# Editing a nanobody against protein phosphatase 5

The surface covered by this nanobody was a patch of neighboring helices with a glycine-rich tail alongside. It mixed aromatic and aliphatic side chains with charged ones, and it belonged to a fragment of the protein phosphatase 5 catalytic subunit.

Target sequence: AKDYENAIKFYSQAIELNPSNAIYYGNRSLAYLRTECYGYALADATRAIELDKKYIKGYYRRAASNMALGKFRAALRDYETILSGSVGQGEGPGP

Starting nanobody: QVQLQESGGGLVQAGGSLRLSCAASGRTSSIDVVGWFRQAPGKEREFVAAIIIGNGSTNYADSVKGRFTISRDNAKNTVYLQMNSLKPEDTAVYYCAAIVDIYSPDPKLYWGQGTQVTVSS

A model of the two together, with the target as the first chain:
Amino acid sequence: AKDYENAIKFYSQAIELNPSNAIYYGNRSLAYLRTECYGYALADATRAIELDKKYIKGYYRRAASNMALGKFRAALRDYETILSGSVGQGEGPGP
Amino acid sequence: QVQLQESGGGLVQAGGSLRLSCAASGRTSSIDVVGWFRQAPGKEREFVAAIIIGNGSTNYADSVKGRFTISRDNAKNTVYLQMNSLKPEDTAVYYCAAIVDIYSPDPKLYWGQGTQVTVSS
Repeated sequence: AKDYENAIKFYSQAIELNPSNAIYYGNRSLAYLRTECYGYALADATRAIELDKKYIKGYYRRAASNMALGKFRAALRDYETILSGSVGQGEGPGP
Repeated sequence: QVQLQESGGGLVQAGGSLRLSCAASGRTSSIDVVGWFRQAPGKEREFVAAIIIGNGSTNYADSVKGRFTISRDNAKNTVYLQMNSLKPEDTAVYYCAAIVDIYSPDPKLYWGQGTQVTVSS
């Protein structure tokens, strides 16, 4: 928990210097998820996806945030995007 | 590591039914979401259905709503796809997929090898 609180501070400062970097928002979203700040995690994941529609971890962060908030239909829509391979590929022998 | 094995595919006449199984092994307690995909020859792969393992919430592609049902048996680490009122356009290789460790820094996506479903007229 303490490492994620420091990550929030770090990425907040990074965002002040470069507010268009999707990865900073995605990493802050993860830190908010891990400190149970799910509303903030959702907002940052949403912003990351807006900045880069191909940033696959953004979809993972938004889905996880919505899972934690009980918004299961919204989470499943992001998982559908991930599963369709429109933004990335998984591991294993399948498609 | 998670491994997925599909089974239950085959040849069936239109109007018939099949039940597909997706059996998971390995770190099965880390599986958060399981989905089914299909790919017909010469076509793009297509989302069919997904289920959240922890609470049973589901979503379906419009083309299969009312005909297909995804379900889970967590004691057996198995997800099912019940396919009713099958049509020739349902002919495809069906794949299951699992999303693992969704709250971690590095969630993972695993695929099975697929099972053929052929629906004859």

Residues are numbered sequentially along each chain, not by an antibody scheme. At the start, the binder's CDR2 loop lay over target M67, F72 and L76, its CDR3 loop reached from target L30 across Y60 to Y79, and its framework met target L83, S84 and the tail. None of these binders was made or assayed; all structures and binding effects were computed. Each variant was built on, and compared with, the best design up to that point, called the working design.

1. The first variant changed Y to P at position 103 and L to I at position 109, both in CDR3. The tyrosine had rested on target A64, while the leucine touched target G90 and paired its backbone with E91. Predicted binding was reduced. P103 only grazed the target, and I109 traded the tail contacts for target L83. Either edit could have been responsible, and neither was kept.

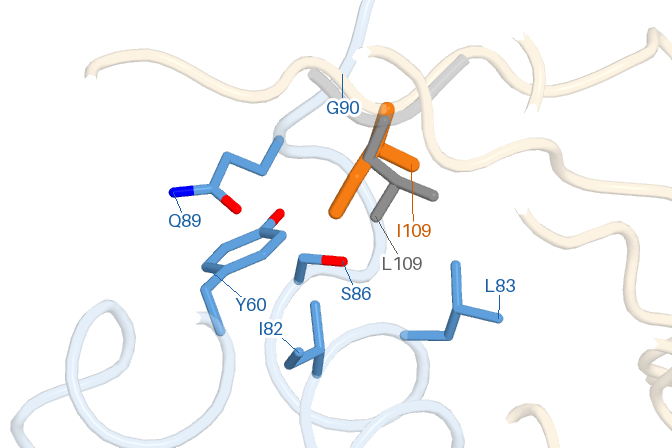
L to I at position 109 near target L83 and G90, with the old side chain in gray, the new one in orange and target residues in blue. Throughout, dashed lines are the polar contacts of just the one model drawn; only those that persist from model to model count as bonds in the text.

2. Next came I to A at position 99 and P to Q at position 107. In CDR3, I99 had nestled against target Y60, Y79 and L83, and P107 also leaned on Y60. The pair was predicted to destabilize the complex severely. No reliable pose emerged, so lost hydrophobic cover around Y60 is only a plausible explanation.

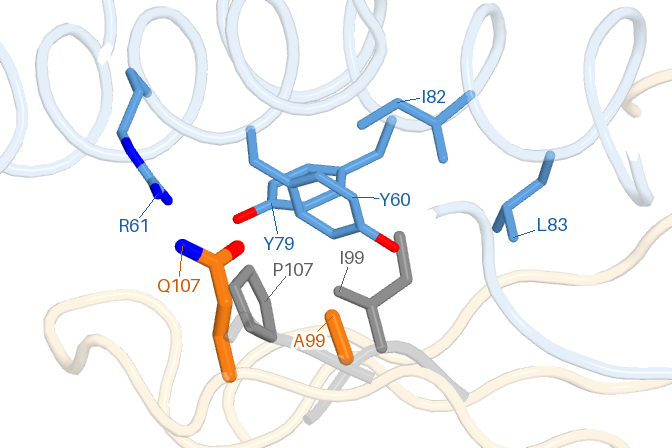
I to A at position 99 and P to Q at position 107, with target Y60, Y79 and L83.

3. This variant combined V to I at position 33, in CDR1, with Y to W at position 110, in CDR3. The old residues had touched target Y79 and E91, respectively. It was a much poorer predicted binder and could not be placed on the target with confidence. Both edits added bulk, so crowding at either site was possible.

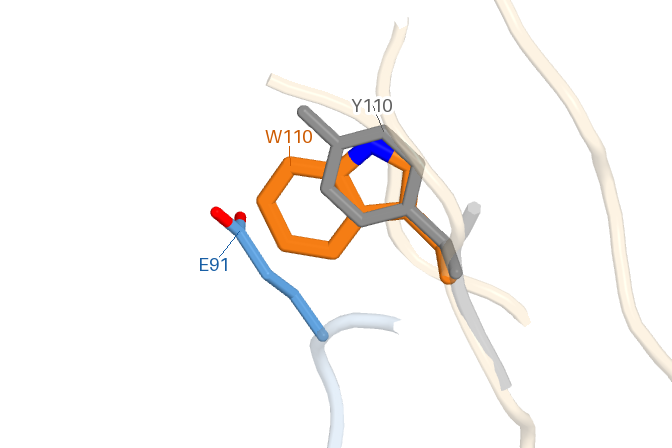
Y to W at position 110 beside target E91, with the variant laid onto the earlier design's pose.

4. In CDR2, A to V at position 50 accompanied I to V at position 52. The alanine had scarcely reached target L76, whereas the isoleucine contacted M67, F72 and L76. Predicted binding was essentially unchanged, and the working design stayed. V50 now pressed on L76 while V52 let go of F72, so gain and loss may have canceled.

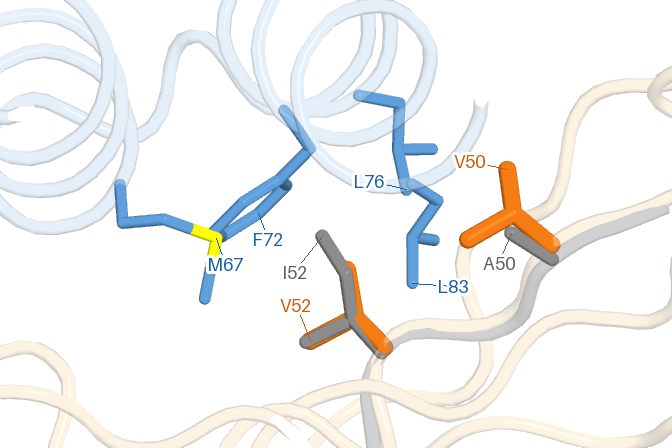
A to V at position 50 and I to V at position 52, with target M67, F72 and L76.

5. A single edit, I to D at position 99, replaced the side chain lying among target Y60, Y79 and L83. It was predicted to be very harmful. The aspartate still touched the tyrosines and hydrogen-bonded to Y60, but no longer reached L83. That bond probably could not repay the cost of stripping water from a charge in a greasy site.

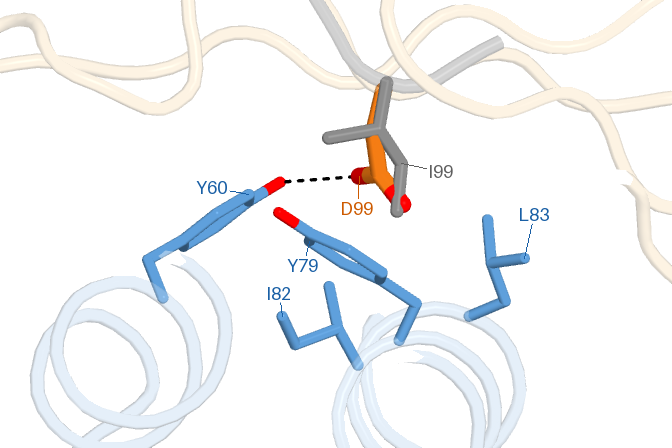
I to D at position 99 among target Y60, Y79, I82 and L83.

6. Here I to V at position 52 was paired with P to L at position 105. I52 had covered target M67, F72 and L76; P105, in CDR3, sat on target L30 with its backbone bonded to R61. Predicted binding fell sharply. V52 lost L76, L105 kept L30 but lost the R61 bond, and framework contacts with target S84 disappeared. Since V52 had been tolerated alongside V50, suspicion falls on losing the rigid proline, though that edit was not isolated.

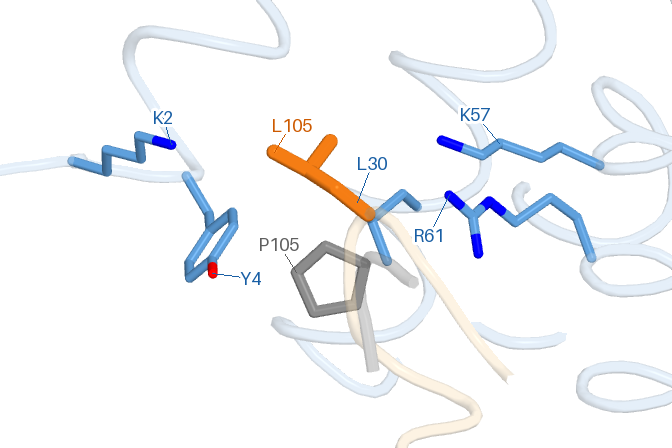
P to L at position 105, with target L30, K57 and R61.

7. The edit D to S at position 106 altered a CDR3 residue that only brushed target K57. The result was a far poorer predicted binder. The serine skimmed target P93, binder N59 lost its hydrogen bond to target E80, and binder Y95 left the tail. The aspartate's attraction to K57 may have helped position the loop despite their slight contact.

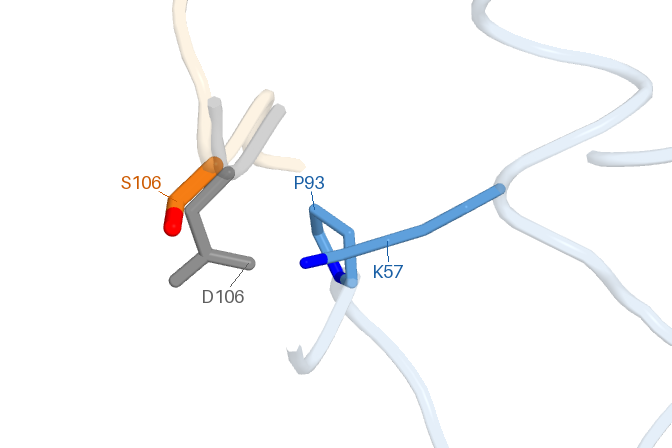
D to S at position 106, with target K57 and P93.

8. This variant changed T to Y at position 58, in CDR2, and I to V at position 102, in CDR3. The threonine's backbone had bonded to target R73, and the isoleucine lay against target M67 and Y79. Predicted binding improved, and both edits entered the working design. Y58 lightly touched target L76 without the R73 bond, and V102 kept only Y79. These contacts do not explain the gain, and neither edit can take sole credit.

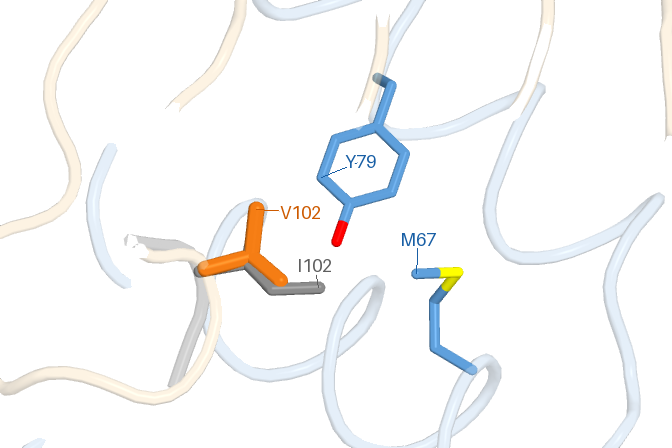
I to V at position 102, with target M67 and Y79.

9. Then came V to P at position 102, where the valine rested on target Y79. The edit was predicted to destabilize the complex greatly. Proline made only glancing contacts, although binder D32 gained a hydrogen bond to Y79. Unlike valine or isoleucine, proline may have forced a backbone shape that could not sit snugly on that ring.

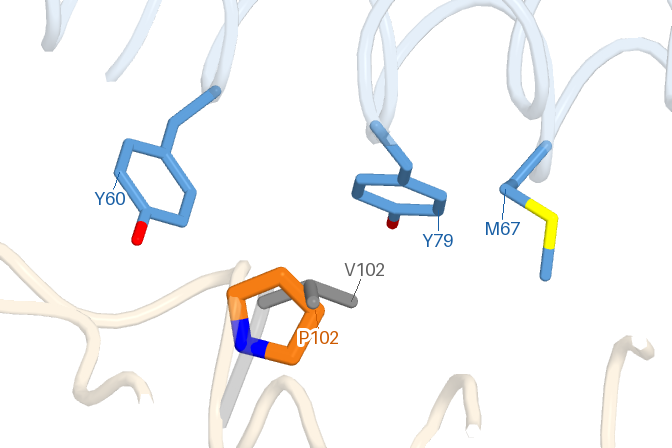
V to P at position 102, with target Y60, M67 and Y79.

10. Changing P to W at position 107 replaced a small ring lying on target Y60. Predicted binding was greatly reduced. The tryptophan kept Y60 and added target I82, G92 and P93, but the backbones of binder Y103 and S104 lost their bonds to target R34 and R61. Its bulk probably levered that stretch of CDR3 out of place.

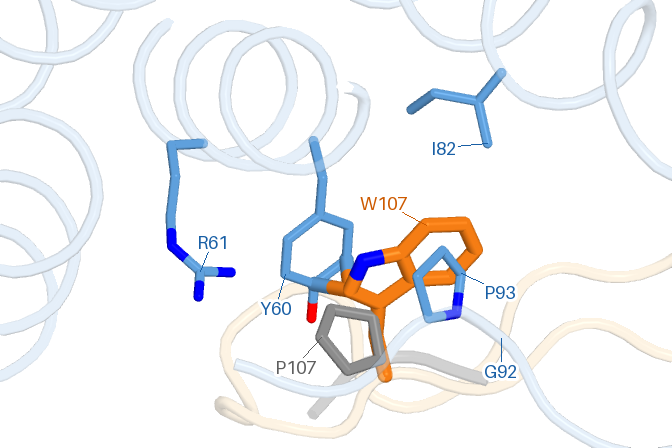
P to W at position 107, with target Y60, I82, G92 and P93.

11. The next edit was L to K at position 109. In the working design, the leucine touched target L83 and G90 and shared a backbone hydrogen bond with E91. This variant was a better predicted binder and became the working design. The lysine gave up those tail contacts, stayed on L83 and hydrogen-bonded to the backbone of target I82, while binder A97 and W111 also settled against L83. Lysine likely suited this helix end by offering a hydrocarbon stem for packing and an amine for an exposed carbonyl.

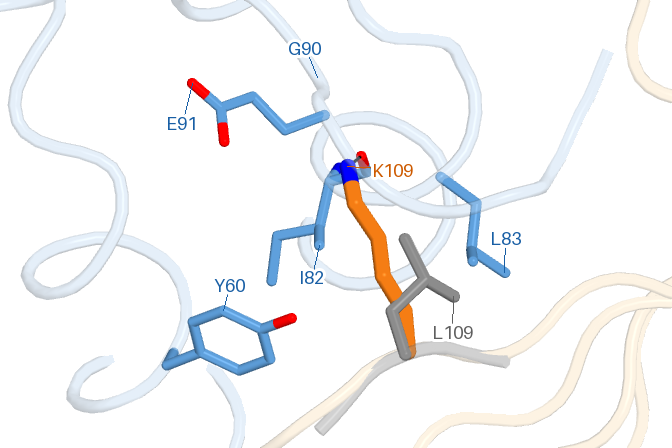
L to K at position 109, with target I82, L83, G90 and E91.

12. Within CDR3, A to G at position 97 came with Y to E at position 103. A97 had touched target L83, and Y103 spread over target A64, M67 and A68 with its backbone bonded to R34. Together they were predicted to be harmful. The R34 bond survived, but glycine hardly reached L83 and glutamate lost the tyrosine's packing, suggesting that nonpolar contact was missed at one or both sites.

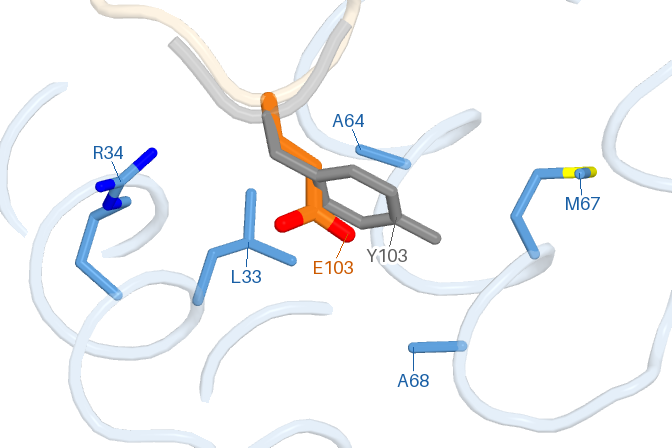
Y to E at position 103, with target R34, A64, M67 and A68.

13. The edit A to W at position 50 enlarged a residue in faint contact with target L76. It was predicted to destabilize the complex. The tryptophan reached target L76, Y79, E80 and L83, yet binder F37 and R45 lost contacts with target S84, and binder Y103 left target M67. Where valine had seemed to fit, the large ring may have wedged the surfaces apart.

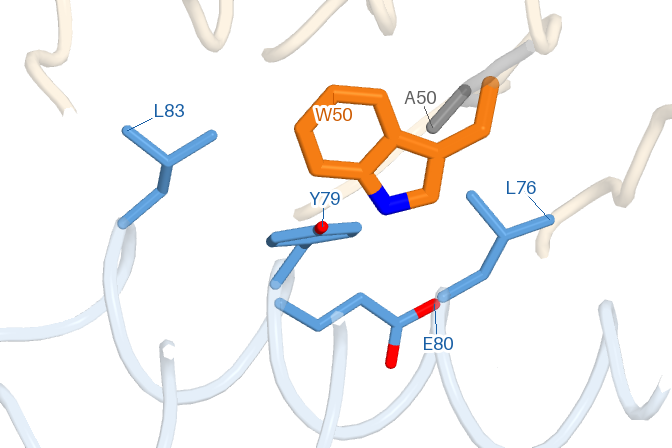
A to W at position 50, with target L76, Y79, E80 and L83.

14. In this variant, K to L at position 108 replaced a CDR3 residue that just skirted target Y60. The edit was predicted to be harmless, with no clear gain, and was not kept. Leucine found no lasting contact, consistent with a peripheral position. Binder R45 also lost its bonds to the backbone of target L83 and S84, apparently at little cost.

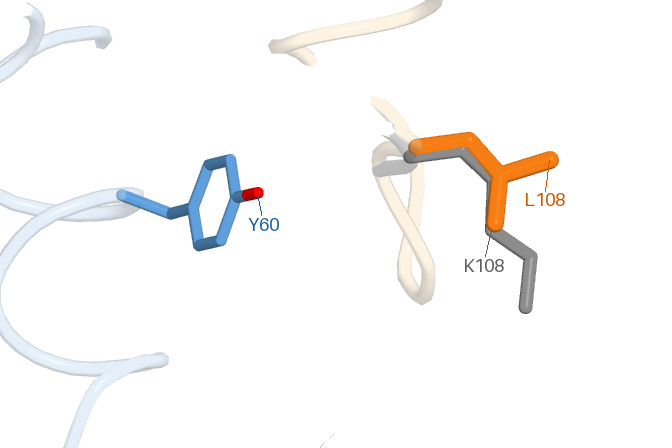
K to L at position 108 near target Y60.

15. Another pair was N to Y at position 59, in CDR2, and Y to V at position 103. N59 had leaned on target L76, and Y103 on target A64, M67 and A68. Predicted binding dropped. Y59 added target R77, while V103 kept the backbone bond to target R34 and packed there instead. Uncovering the tyrosine's patch is a plausible cause, but Y59 may have contributed.

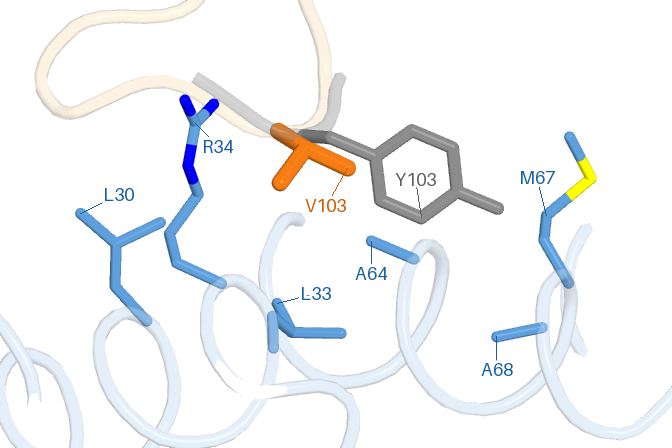
Y to V at position 103, with target R34, A64, M67 and A68.

16. This variant changed Y to G at position 103 and P to N at position 105. Y103 had covered target A64, M67 and A68 and bonded to R34; P105 lay on target L30 with backbone bonds to K57 and R61. It was a poorer predicted binder. Glycine retained only faint contacts, and N105 held L30 and K57 but lost R61. Less packing and a floppier loop could both have played a part.

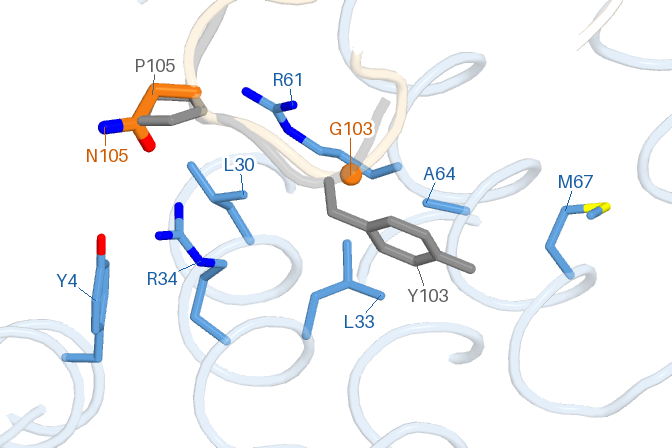
Y to G at position 103 and P to N at position 105, with target L30, R34, R61, A64 and M67.

The best design overall was variant 11, carrying T to Y at position 58, I to V at position 102 and L to K at position 109. It was a far better predicted binder than the start, with a confidently modelled interface.

Final nanobody: QVQLQESGGGLVQAGGSLRLSCAASGRTSSIDVVGWFRQAPGKEREFVAAIIIGNGSYNYADSVKGRFTISRDNAKNTVYLQMNSLKPEDTAVYYCAAIVDVYSPDPKKYWGQGTQVTVSS

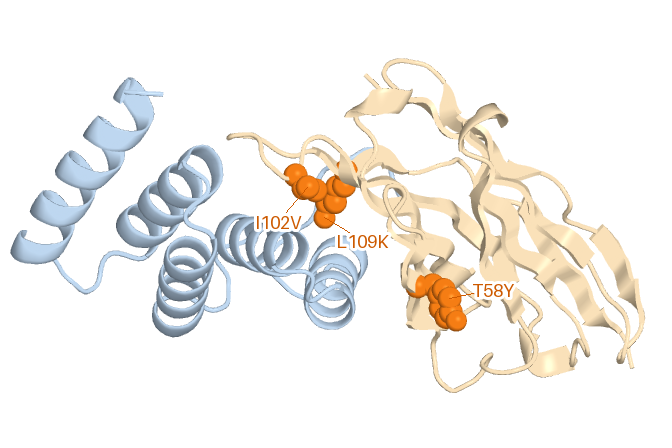
The final complex, with the target in pale blue, the binder in pale orange and the side chains that differ from the start as orange spheres.

For this target, the predictions favored a compact hydrophobic center: binder I99 against target Y60, Y79 and L83, binder V33 and V102 on Y79, and binder I52 over target M67, F72 and L76. They also favored lysine at position 109, where it could both pack and hydrogen-bond at the helix end. Binder Y58 was carried along with V102, its own contribution unresolved.

Along CDR3, the preferred pattern was tyrosine at 103, prolines at 105 and 107, and aspartate at 106, which formed a salt bridge with target K57 in the final model. The evidence for 103 and 105 came only from paired edits. The predictions argued against a negative charge at 99, proline at 102, serine at 106 and tryptophan at 50 or 107, where extra local contact came with losses elsewhere in the interface.